Scientist: The target is the lipoyl-binding domain of a probable glycine cleavage system H protein from Natronomonas pharaonis: VVRVGITDFAQDELGDIVFVELPSVGDRIEHEAEFGVIESIKAVSDLYAPVSGEVVAVNDDLEDAPELVNDDPFGDGWLLEVE

The starting antibody Fv, numbered sequentially along each chain, is: VH: EVQLVQSGAEVKKPGASVKVSCKASGYTFTSRNIHWVRQAPGQGLEWIGYILPREGIGTYRRKFQGRVTMTADTSTSTVYMELSSLRSEDTAVYYCARREKRPGRRIPFAYWGQGTLVTVSS VL: DVQVTQSPSSLSASVGDRVTITCRSSQSSSIGGFGNRLSWYLHKPGKAPQLLIYEASYRASGVPDRFSGSGSGTDFTLTISSLQPEDFATYYCQQQLRRFFTFGQGTKVEIK

Folding the sequences together gives this model.
């Protein structure tokens, strides 16, 4: 099981995050393919999968507390887990 | 149990503003967005927008941008929606609503307030 | 702006009938072919809307199994397999595309 976070991306400036869209548990993601979206007030950034596998967990807090991605990227700001 | 309780009915004249409240209980107020939806007489449901209560940031449907402002008071667990420059077509029942939390699922509006009738008439 | 269109706008039916309502969106809500952010609600006058179906095909808690949803991409269907007296209401589909939500115009199901 691999936990994916924002630190897995070459993203330099996220700003105020207002929306995070991720797959559901049971979906399969593919290395280097789009799997989600992060939106700030100013910009939209696609998220690309760092590995292939089946999504086994998603951080459900991010839909309504997307700021956690910036505020706690190594803790409560995790995105999903893949097998 | 999650509850959303709204303020009472309002009667306003064209050009005025209205501020409708939605008091939340039964969960951690800052953990979930509050959405607003309205229904004018004889019309369907219309999504207005939502607020991130912790950050105080609103997202609004384009048609309401510039006329709607949503705010949150974390000390009272209450969200407010203010609609300005009222017109007769703004007459509607206004609902606040919240998503259901379920791990791994994207469940939309499972919890609703009781509705607030706003009447705009001369 | 996303356009969400339901069909029909209204219908008349009897208790026990099979009812089918369609929802068509101008844009898919899928990311990379995943998920359908399409939901169905029941709404009666004087009451708040009630969630029936989410993610195109999952029934919300407490919703009877006569309600089912299907579809993907831009075309979705709500089916009521055997209409009951409490099912006469207006039905709405709703699509989420990123942070924006759009309801269909509604389908009124009336007693024949």
């Amino acid at each position: 099981v691999v936990r994916v976070g924002i630190t897995d991306f070459a993203q330099d400036e996220l700003g105020d995050i207002v929306f995070v869209e991720l797959p559901s548990v049971g979906d399969r993601i593919e290395h280097e393919a789009e799997f989600g979206v992060i939106e700030s007030i100013k910009a939209v950034s696609d998220l690309y999968a760092p590995v292939s596998g089946e999504v086994v967990a998603v951080n459900d807090d991010l839909e309504d507390a997307p700021e956690l991605v910036n505020d706690d990227p190594f803790g409560d700001g995790w995105l999903l887990e893949v097998e | 149990e999650v509850q959303l309780v709204q303020s009472g009915a309002e009667v306003k004249k064209p050009g005025a503003s209205v501020k409708v409240s939605c008091k939340a209980s039964g969960y951690t107020f800052t953990s979930r967005n509050i959405h607003w939806v309205r229904q004018a007489p004889g019309q369907g449901l219309e999504w207005i927008g939502y607020i991130l209560p912790r950050e105080g940031i609103g997202t609004y449907r384009r048609k309401f941008q510039g006329r709607v402002t949503m705010t949150a008071d974390t000390s009272t667990s209450t969200v407010y929606m203010e609609l300005s420059s009222l017109r007769s077509e703004d007459t509607a029942v206004y609902y606040c609503a919240r998503r259901e939390k379920r791990p791994g699922r994207r469940i939309p509006f499972a919890y609703w307030g009781q509705g607030t009738l706003v009447t705009v008439s001369s | 702006d996303v356009q969400v269109t339901q069909s029909p706008s209204s219908l008349s039916a009897s208790v026990g009938d099979r009812v089918t309502i369609t929802c068509r969106s101008s844009q898919s809500s899928s990311i990379g072919g995943f998920g359908n952010r399409l939901s169905w609600y029941l709404h009666k006058p004087g009451k708040a809307p009630q969630l029936l179906i989410y993610e195109a095909s999952y029934r919300a808690s407490g919703v009877p199994d006569r309600f089912s949803g299907s579809g993907s991409g831009t075309d979705f269907t709500l089916t009521i397999s055997s209409l009951q007296p409490e099912d006469f209401a207006t039905y709405y589909c709703q699509q989420q595309l990123r942070r924006f939500f759009t309801f269909g115009q509604g389908t009124k199901v009336e007693i024949k």

Colleague: All structures and outcomes here come from computed predictions, not from measurements.

Scientist: What does VL R99I, in CDR-L3, do?

Colleague: Predicted binding is reduced. The arginine lies against target V18 and F19 and forms a salt bridge with E39. Isoleucine is hydrophobic but shorter and uncharged, so losing that charge pairing is a plausible cause, although the mutant cannot be placed reliably on the target. The starting antibody remains the working design.

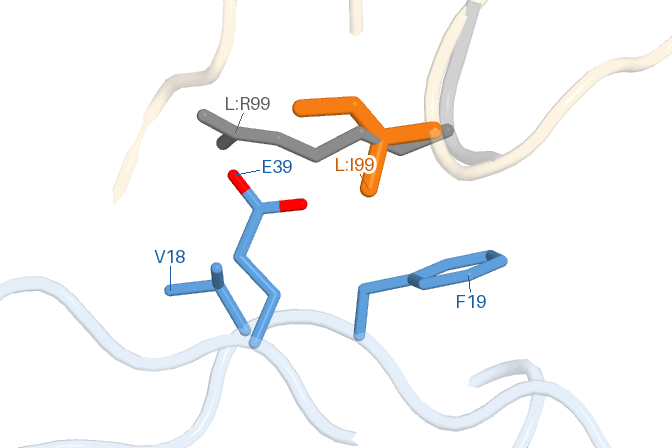
VL R99I beside target V18, F19 and E39, with the old side chain gray, the new one orange and target residues blue. Each close-up shows one of several predicted models, with close polar atoms joined by dashes; some don't hold up in repeat predictions, and the text doesn't count them.

Scientist: And VH Y50L, in CDR-H2?

Colleague: It is predicted to be neutral. The tyrosine only grazes target V18 and F19, and leucine makes no consistent contact, so there seems little to lose. Elsewhere, VL R98 picks up target V44. The tyrosine stays.

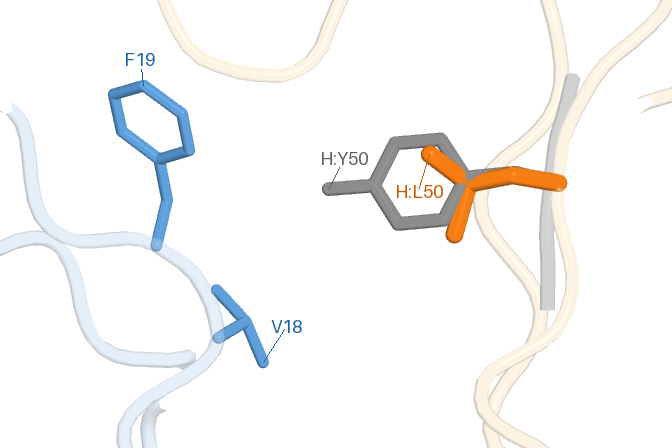
VH Y50L near target V18 and F19.

Scientist: What about VH R102Y and VH R106K in CDR-H3, with VL I31R in CDR-L1?

Colleague: Predicted binding is improved, and this becomes the working design. VL I31 rests against target E21, F35, G36 and V37; the arginine lies along E34 and V37 and forms salt bridges with E21, E34 and D46. VH R106K trades a salt bridge with target E63 for a hydrogen bond to the P23 backbone, while VH position 102 only brushes target D60 either way. VH R32 gains a bond to the target D60 backbone, and VL F34 leaves target R28 and I29. A positive charge suits that acidic patch, but no mutation can be credited alone.

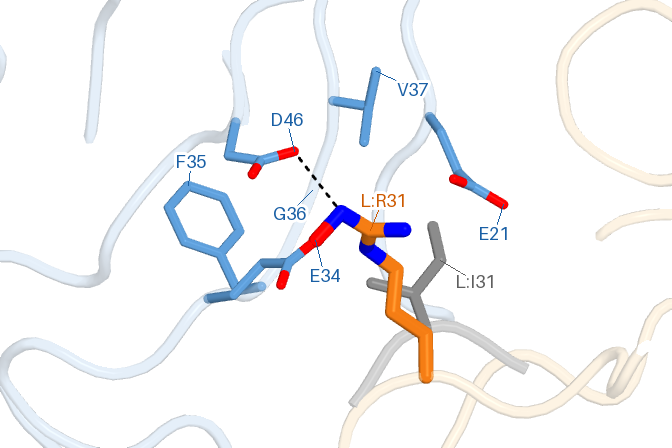
VL I31R among target E21, E34, F35, G36, V37 and D46.

Scientist: How do VH G104S, VL R31L and VL F34Q fare together?

Colleague: They are predicted to be deleterious and are dropped. In CDR-L1, leucine gives up the arginine's salt bridges and merely skims target E21. Glutamine also meets E21, abandoning the phenylalanine's contacts with target P23, D27 and F35. In CDR-H3, serine keeps the backbone hydrogen bond to target D60 but loses the one with V25. Hydrogen bonds from VH R105, VH K106 and VL E55 to target V25, P23 and S24 also disappear, suggesting a looser fit along that whole stretch.

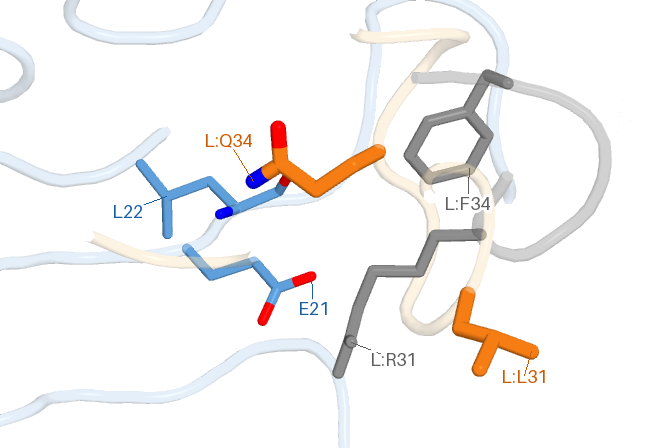
VL R31L and VL F34Q near target E21 and L22, with the old binder overlaid on the new pose.

Scientist: What happens with VH G58P, in CDR-H2?

Colleague: Predicted binding is unchanged, and glycine stays. Neither residue holds a contact with the target, and the backbone apparently tolerates proline's rigidity. Other contacts shift without net effect: VL R37 pairs with target E21, VL R98 exchanges target V37 for F19 and V44, and VH R32 releases target D60.

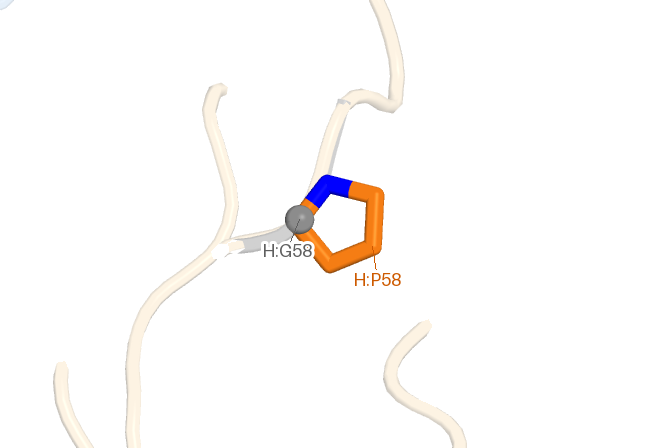
VH G58P, with no target residue close enough to show.

Scientist: Suppose we combine VH E55T, VH K106R, VL G35N and VL Q96R?

Colleague: Predicted binding is reduced, so none is kept. In CDR-L3, VL Q96 hardly reaches target F19, whereas arginine lies against it and pairs with E63. VH R106 bonds to the backbone of target L22 as well as P23. VH T55, in CDR-H2, removes a negative charge beside target E67, and VL position 35, in CDR-L1, still just brushes target D27. VH R32 loses target D60 and VL F34 trades target D27 for E21, but much of this looks favorable, and the contacts do not explain the decline.

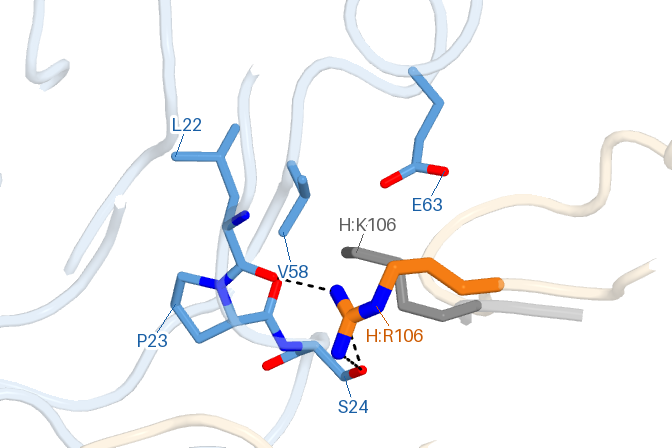
VH K106R with target L22, P23, S24, V58 and E63.

Scientist: And VL S29N, in CDR-L1?

Colleague: That mutation is predicted to be neutral and is not adopted. It exchanges one small polar side chain for another, and neither engages the target consistently.

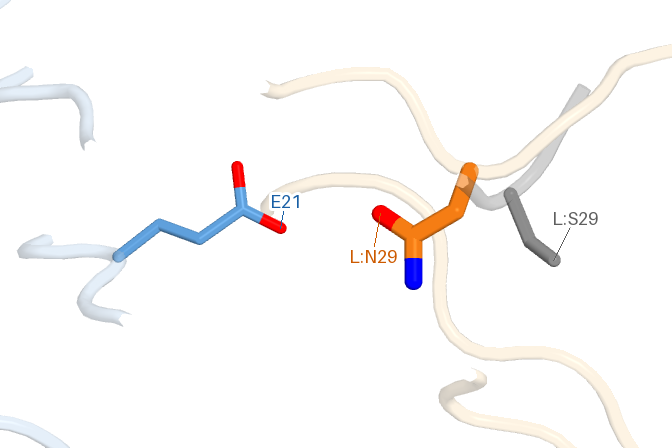
VL S29N near target E21.

Scientist: What comes of VH S31R, VL R37L and VL R99H?

Colleague: Predicted binding is greatly reduced, and the working design stands. The mutant has no trustworthy modelled placement, leaving only the old contacts to reason from. VH S31, in CDR-H1, grazes target D64. VL R37, in CDR-L1, bonds to the target L22 backbone, which a leucine side chain cannot do. VL R99 covers target V18 and F19 and pairs with E39, a role poorly suited to the shorter, mostly uncharged histidine. Either lost arginine could contribute.

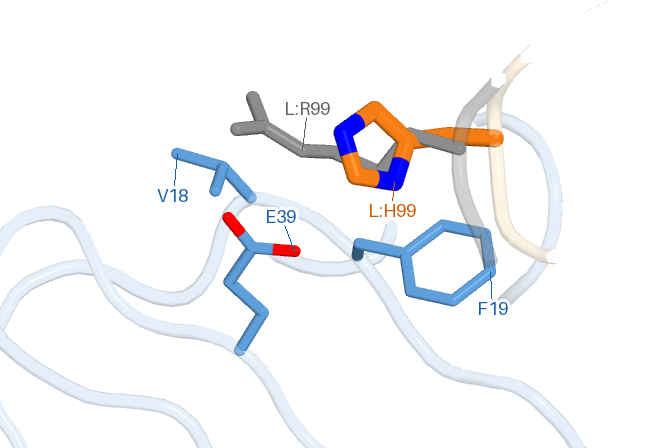
VL R99H beside target V18, F19 and E39.

Scientist: How about VL F34L alone?

Colleague: It leaves predicted binding unchanged. Phenylalanine sits against target P23, D27 and F35; leucine keeps P23 and F35 and exchanges D27 for E21, L22 and G36. VH R99 also gains a salt bridge with target D64. The aromatic ring appears dispensable when another hydrophobic side chain replaces it. The working design keeps phenylalanine.

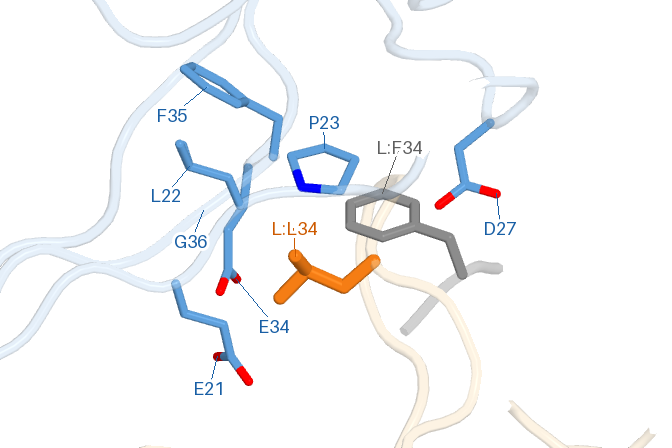
VL F34L with target E21, L22, P23, D27, E34, F35 and G36.

Scientist: What about VH G104H and VH R105L, with VL E55Q and VL Q96F?

Colleague: This set is predicted to be strongly deleterious and is discarded. In the working design, VH G104 uses its backbone to bond with target V25 and D60, and VH R105 also bonds to the V25 backbone. VL E55, in CDR-L2, bonds to target S24, while VL Q96 skims target F19. Histidine may crowd the close approach that glycine allows, but with no reliable mutant complex the cause remains open.

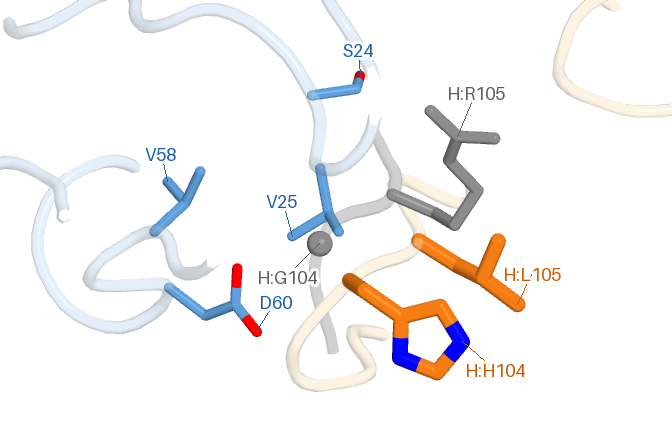
VH G104H and VH R105L near target S24, V25, V58 and D60.

Scientist: And VH T30I and VH R32G in CDR-H1, plus VH Y102R?

Colleague: Predicted binding is unchanged, and they are not carried forward. VH R32 leans on target D64 and bonds to the D60 backbone, whereas glycine scarcely reaches D64. VH position 30 has no stable contact either way, and VH position 102 stays at the fringe of target D60. The VH R32 contacts seem expendable, at least in this combination.

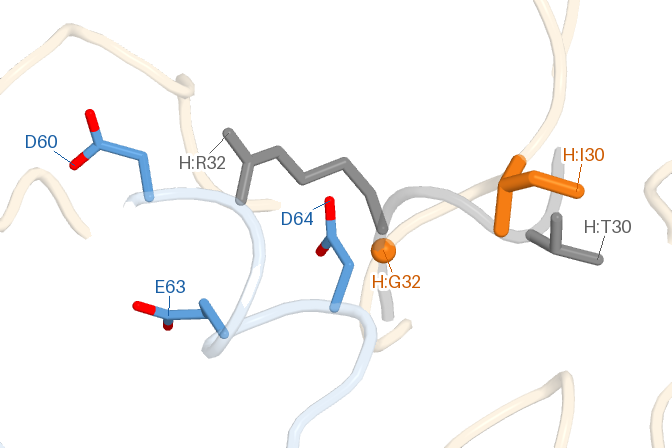
VH R32G and VH T30I near target D60, E63 and D64.

Scientist: What does VH I107V do in CDR-H3?

Colleague: It is predicted to be beneficial and joins the working design. Neither side chain makes a lasting target contact, so direct interactions do not explain the gain. VH K101 now settles against target D60, while VH R32 loses its bond to that residue's backbone. The smaller valine may let the loop sit differently.

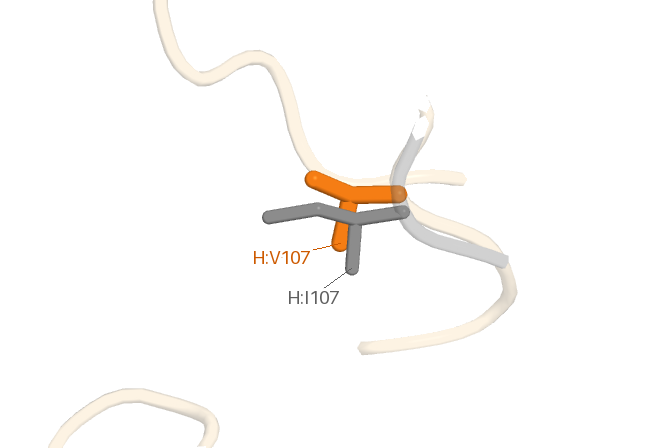
VH I107V, with no target residue near enough to draw.

Scientist: How does a design with VH S31T, VH R54E, VH G104F and VL R98Y compare?

Colleague: Its predicted binding is sharply reduced, and it is set aside. No dependable complex emerges, but the old contacts suggest several hazards. VH R54, in CDR-H2, pairs with target E67, which glutamate would repel. VL R98 lies across target F19 and V37 and forms a salt bridge with E39 that tyrosine cannot replace. VH G104F adds bulk where the backbone meets target V25 and D60. VH S31 has only a glancing contact with target D64.

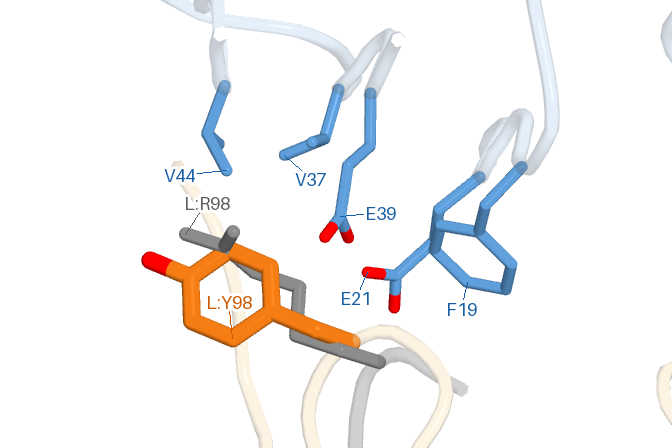
VL R98Y with target F19, E21, V37, E39 and V44.

Scientist: What of VH Y102K, VL F34G and VL R37Y?

Colleague: Together they are predicted to be highly deleterious, and none is retained. VL F34G removes the packing against target P23, D27 and F35. VL R37, here paired with target E63, becomes a tyrosine that only skims E21, L22 and S24. VH position 102 remains marginal to target D60. VH K101, VH K106 and VL R31 also lose interactions, so the disruption appears to spread across both loops.

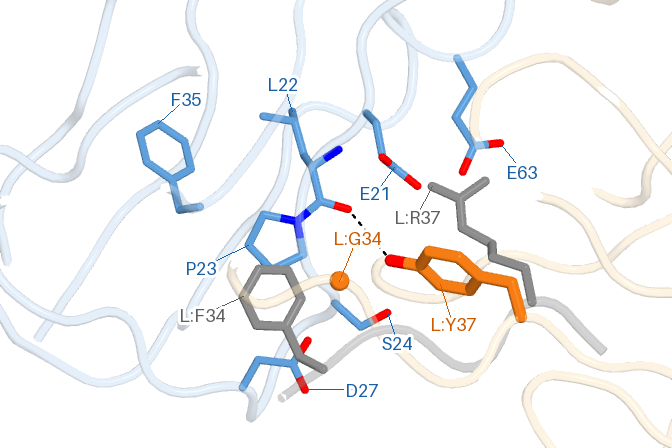
VL F34G and VL R37Y with target E21, L22, P23, S24, D27, F35 and E63.

Scientist: And VH E55T by itself?

Colleague: Predicted binding is unchanged, so glutamate stays. Threonine keeps the contact with target E67 while removing a like charge near E67 and D71, and VH R54 comes to rest against E67. Relieving that apparent repulsion is not enough on its own.

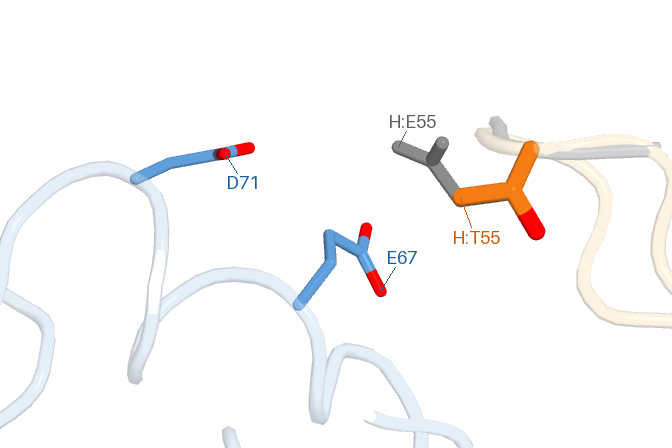
VH E55T beside target E67 and D71.

Scientist: What happens with VH R99S, VH Y102R and VL F34L?

Colleague: Predicted binding is greatly reduced, and the working design is kept. VH R99, in CDR-H3, lies against target E63 in a salt bridge; serine loses that contact, and VH N33 loses a hydrogen bond to target D64. VH position 102 still grazes target D60, and VL L34 keeps target P23 and F35, trading D27 for E21 and L22. The other mutations each appear in earlier neutral designs, making VH R99S the likeliest cause, though it is not isolated.

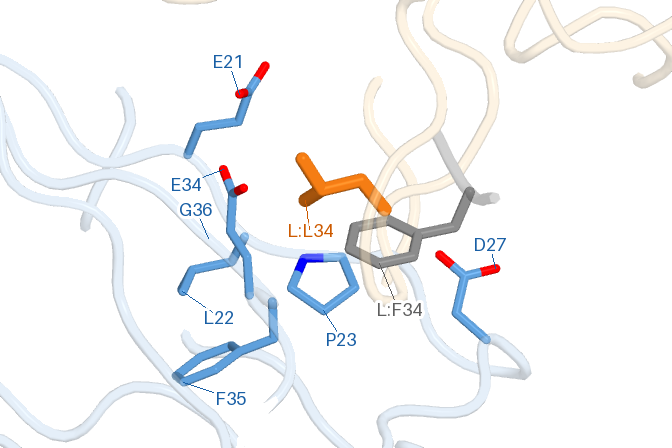
VL F34L among target E21, L22, P23, D27, E34, F35 and G36.

Scientist: What about VH P53V and VH E55T in CDR-H2, with VL R31I and VL F34L?

Colleague: The combination is predicted to be beneficial and becomes the working design. VL I31, the starting residue again, gives up salt bridges with target E34 and D46 and fits against E21, E34, F35, G36 and V37. VL L34 keeps only target D27. VH V53, like the proline, has no stable target contact, and VH T55 sheds the like charge and just brushes target E67. Nearby, VH N33 gains a bond to the target E63 backbone, VH L52 meets target V18, and VH R54 meets target A65. CDR-H2 may be seated better, but the contributions cannot be separated.

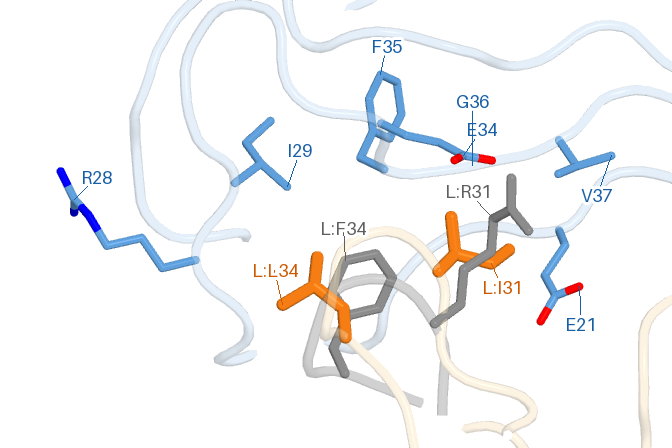
VL R31I and VL F34L with target E21, R28, I29, E34, F35, G36 and V37.

Scientist: And VL R37S?

Colleague: Predicted binding is reduced, so arginine stays. It lies along target E21, forms a salt bridge with it and bonds to the L22 backbone, while serine hardly reaches E21. VL I31 also loses target G36. New salt bridges from VL R98 to target E21 and VH K101 to target D64 apparently cannot compensate, suggesting that this position needs arginine's reach and charge.

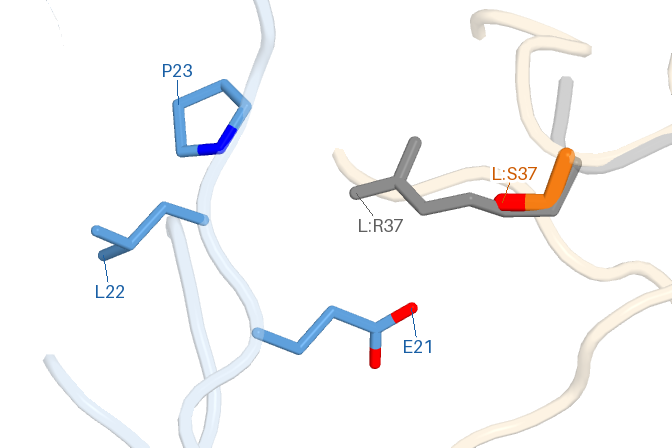
VL R37S near target E21, L22 and P23.

Scientist: Which design comes out best overall?

Colleague: The one carrying VH P53V, E55T, R102Y, R106K and I107V, plus VL F34L. Its predicted binding is greatly improved over the start, and its interface is modelled with confidence. Its sequence is: VH: EVQLVQSGAEVKKPGASVKVSCKASGYTFTSRNIHWVRQAPGQGLEWIGYILVRTGIGTYRRKFQGRVTMTADTSTSTVYMELSSLRSEDTAVYYCARREKYPGRKVPFAYWGQGTLVTVSS VL: DVQVTQSPSSLSASVGDRVTITCRSSQSSSIGGLGNRLSWYLHKPGKAPQLLIYEASYRASGVPDRFSGSGSGTDFTLTISSLQPEDFATYYCQQQLRRFFTFGQGTKVEIK

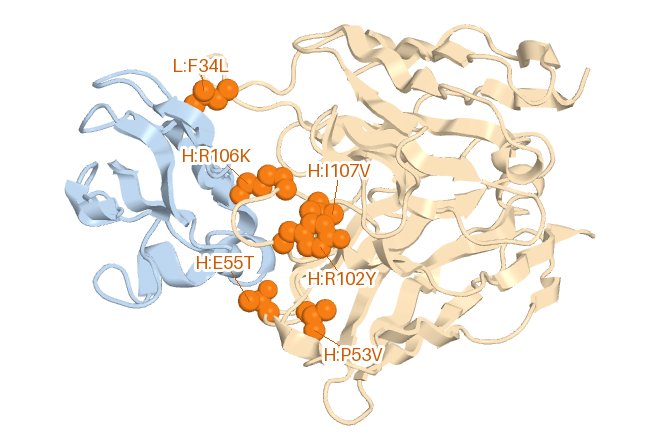
The whole final complex, with the target pale blue, the binder pale orange and side chains that differ from the start as orange spheres.

Scientist: So what does this target want from a binder?

Colleague: The predictions favor long, positive side chains facing its acidic surface. The clearest cases are VL R37 at target E21 and VL R99 at target E39 and F19. Combined mutations also point to VH R99 at target E63 and, less clearly, VH R54 at target E67 and VL R98 at target E39.

They also favor keeping glycine at VH 104, whose backbone bonds to target V25 and D60, and a sizeable hydrophobic residue, phenylalanine or leucine, at VL 34. VL 31 accommodates either isoleucine for packing or arginine for salt bridges around target E34 and V37. Small changes away from direct contact, such as VH I107V, can help.

Avoid stripping or reversing the key positive charges, or crowding the CDR-H3 backbone. Nor do the predictions favor adding arginine indiscriminately, since a design can gain salt bridges and still have reduced predicted binding.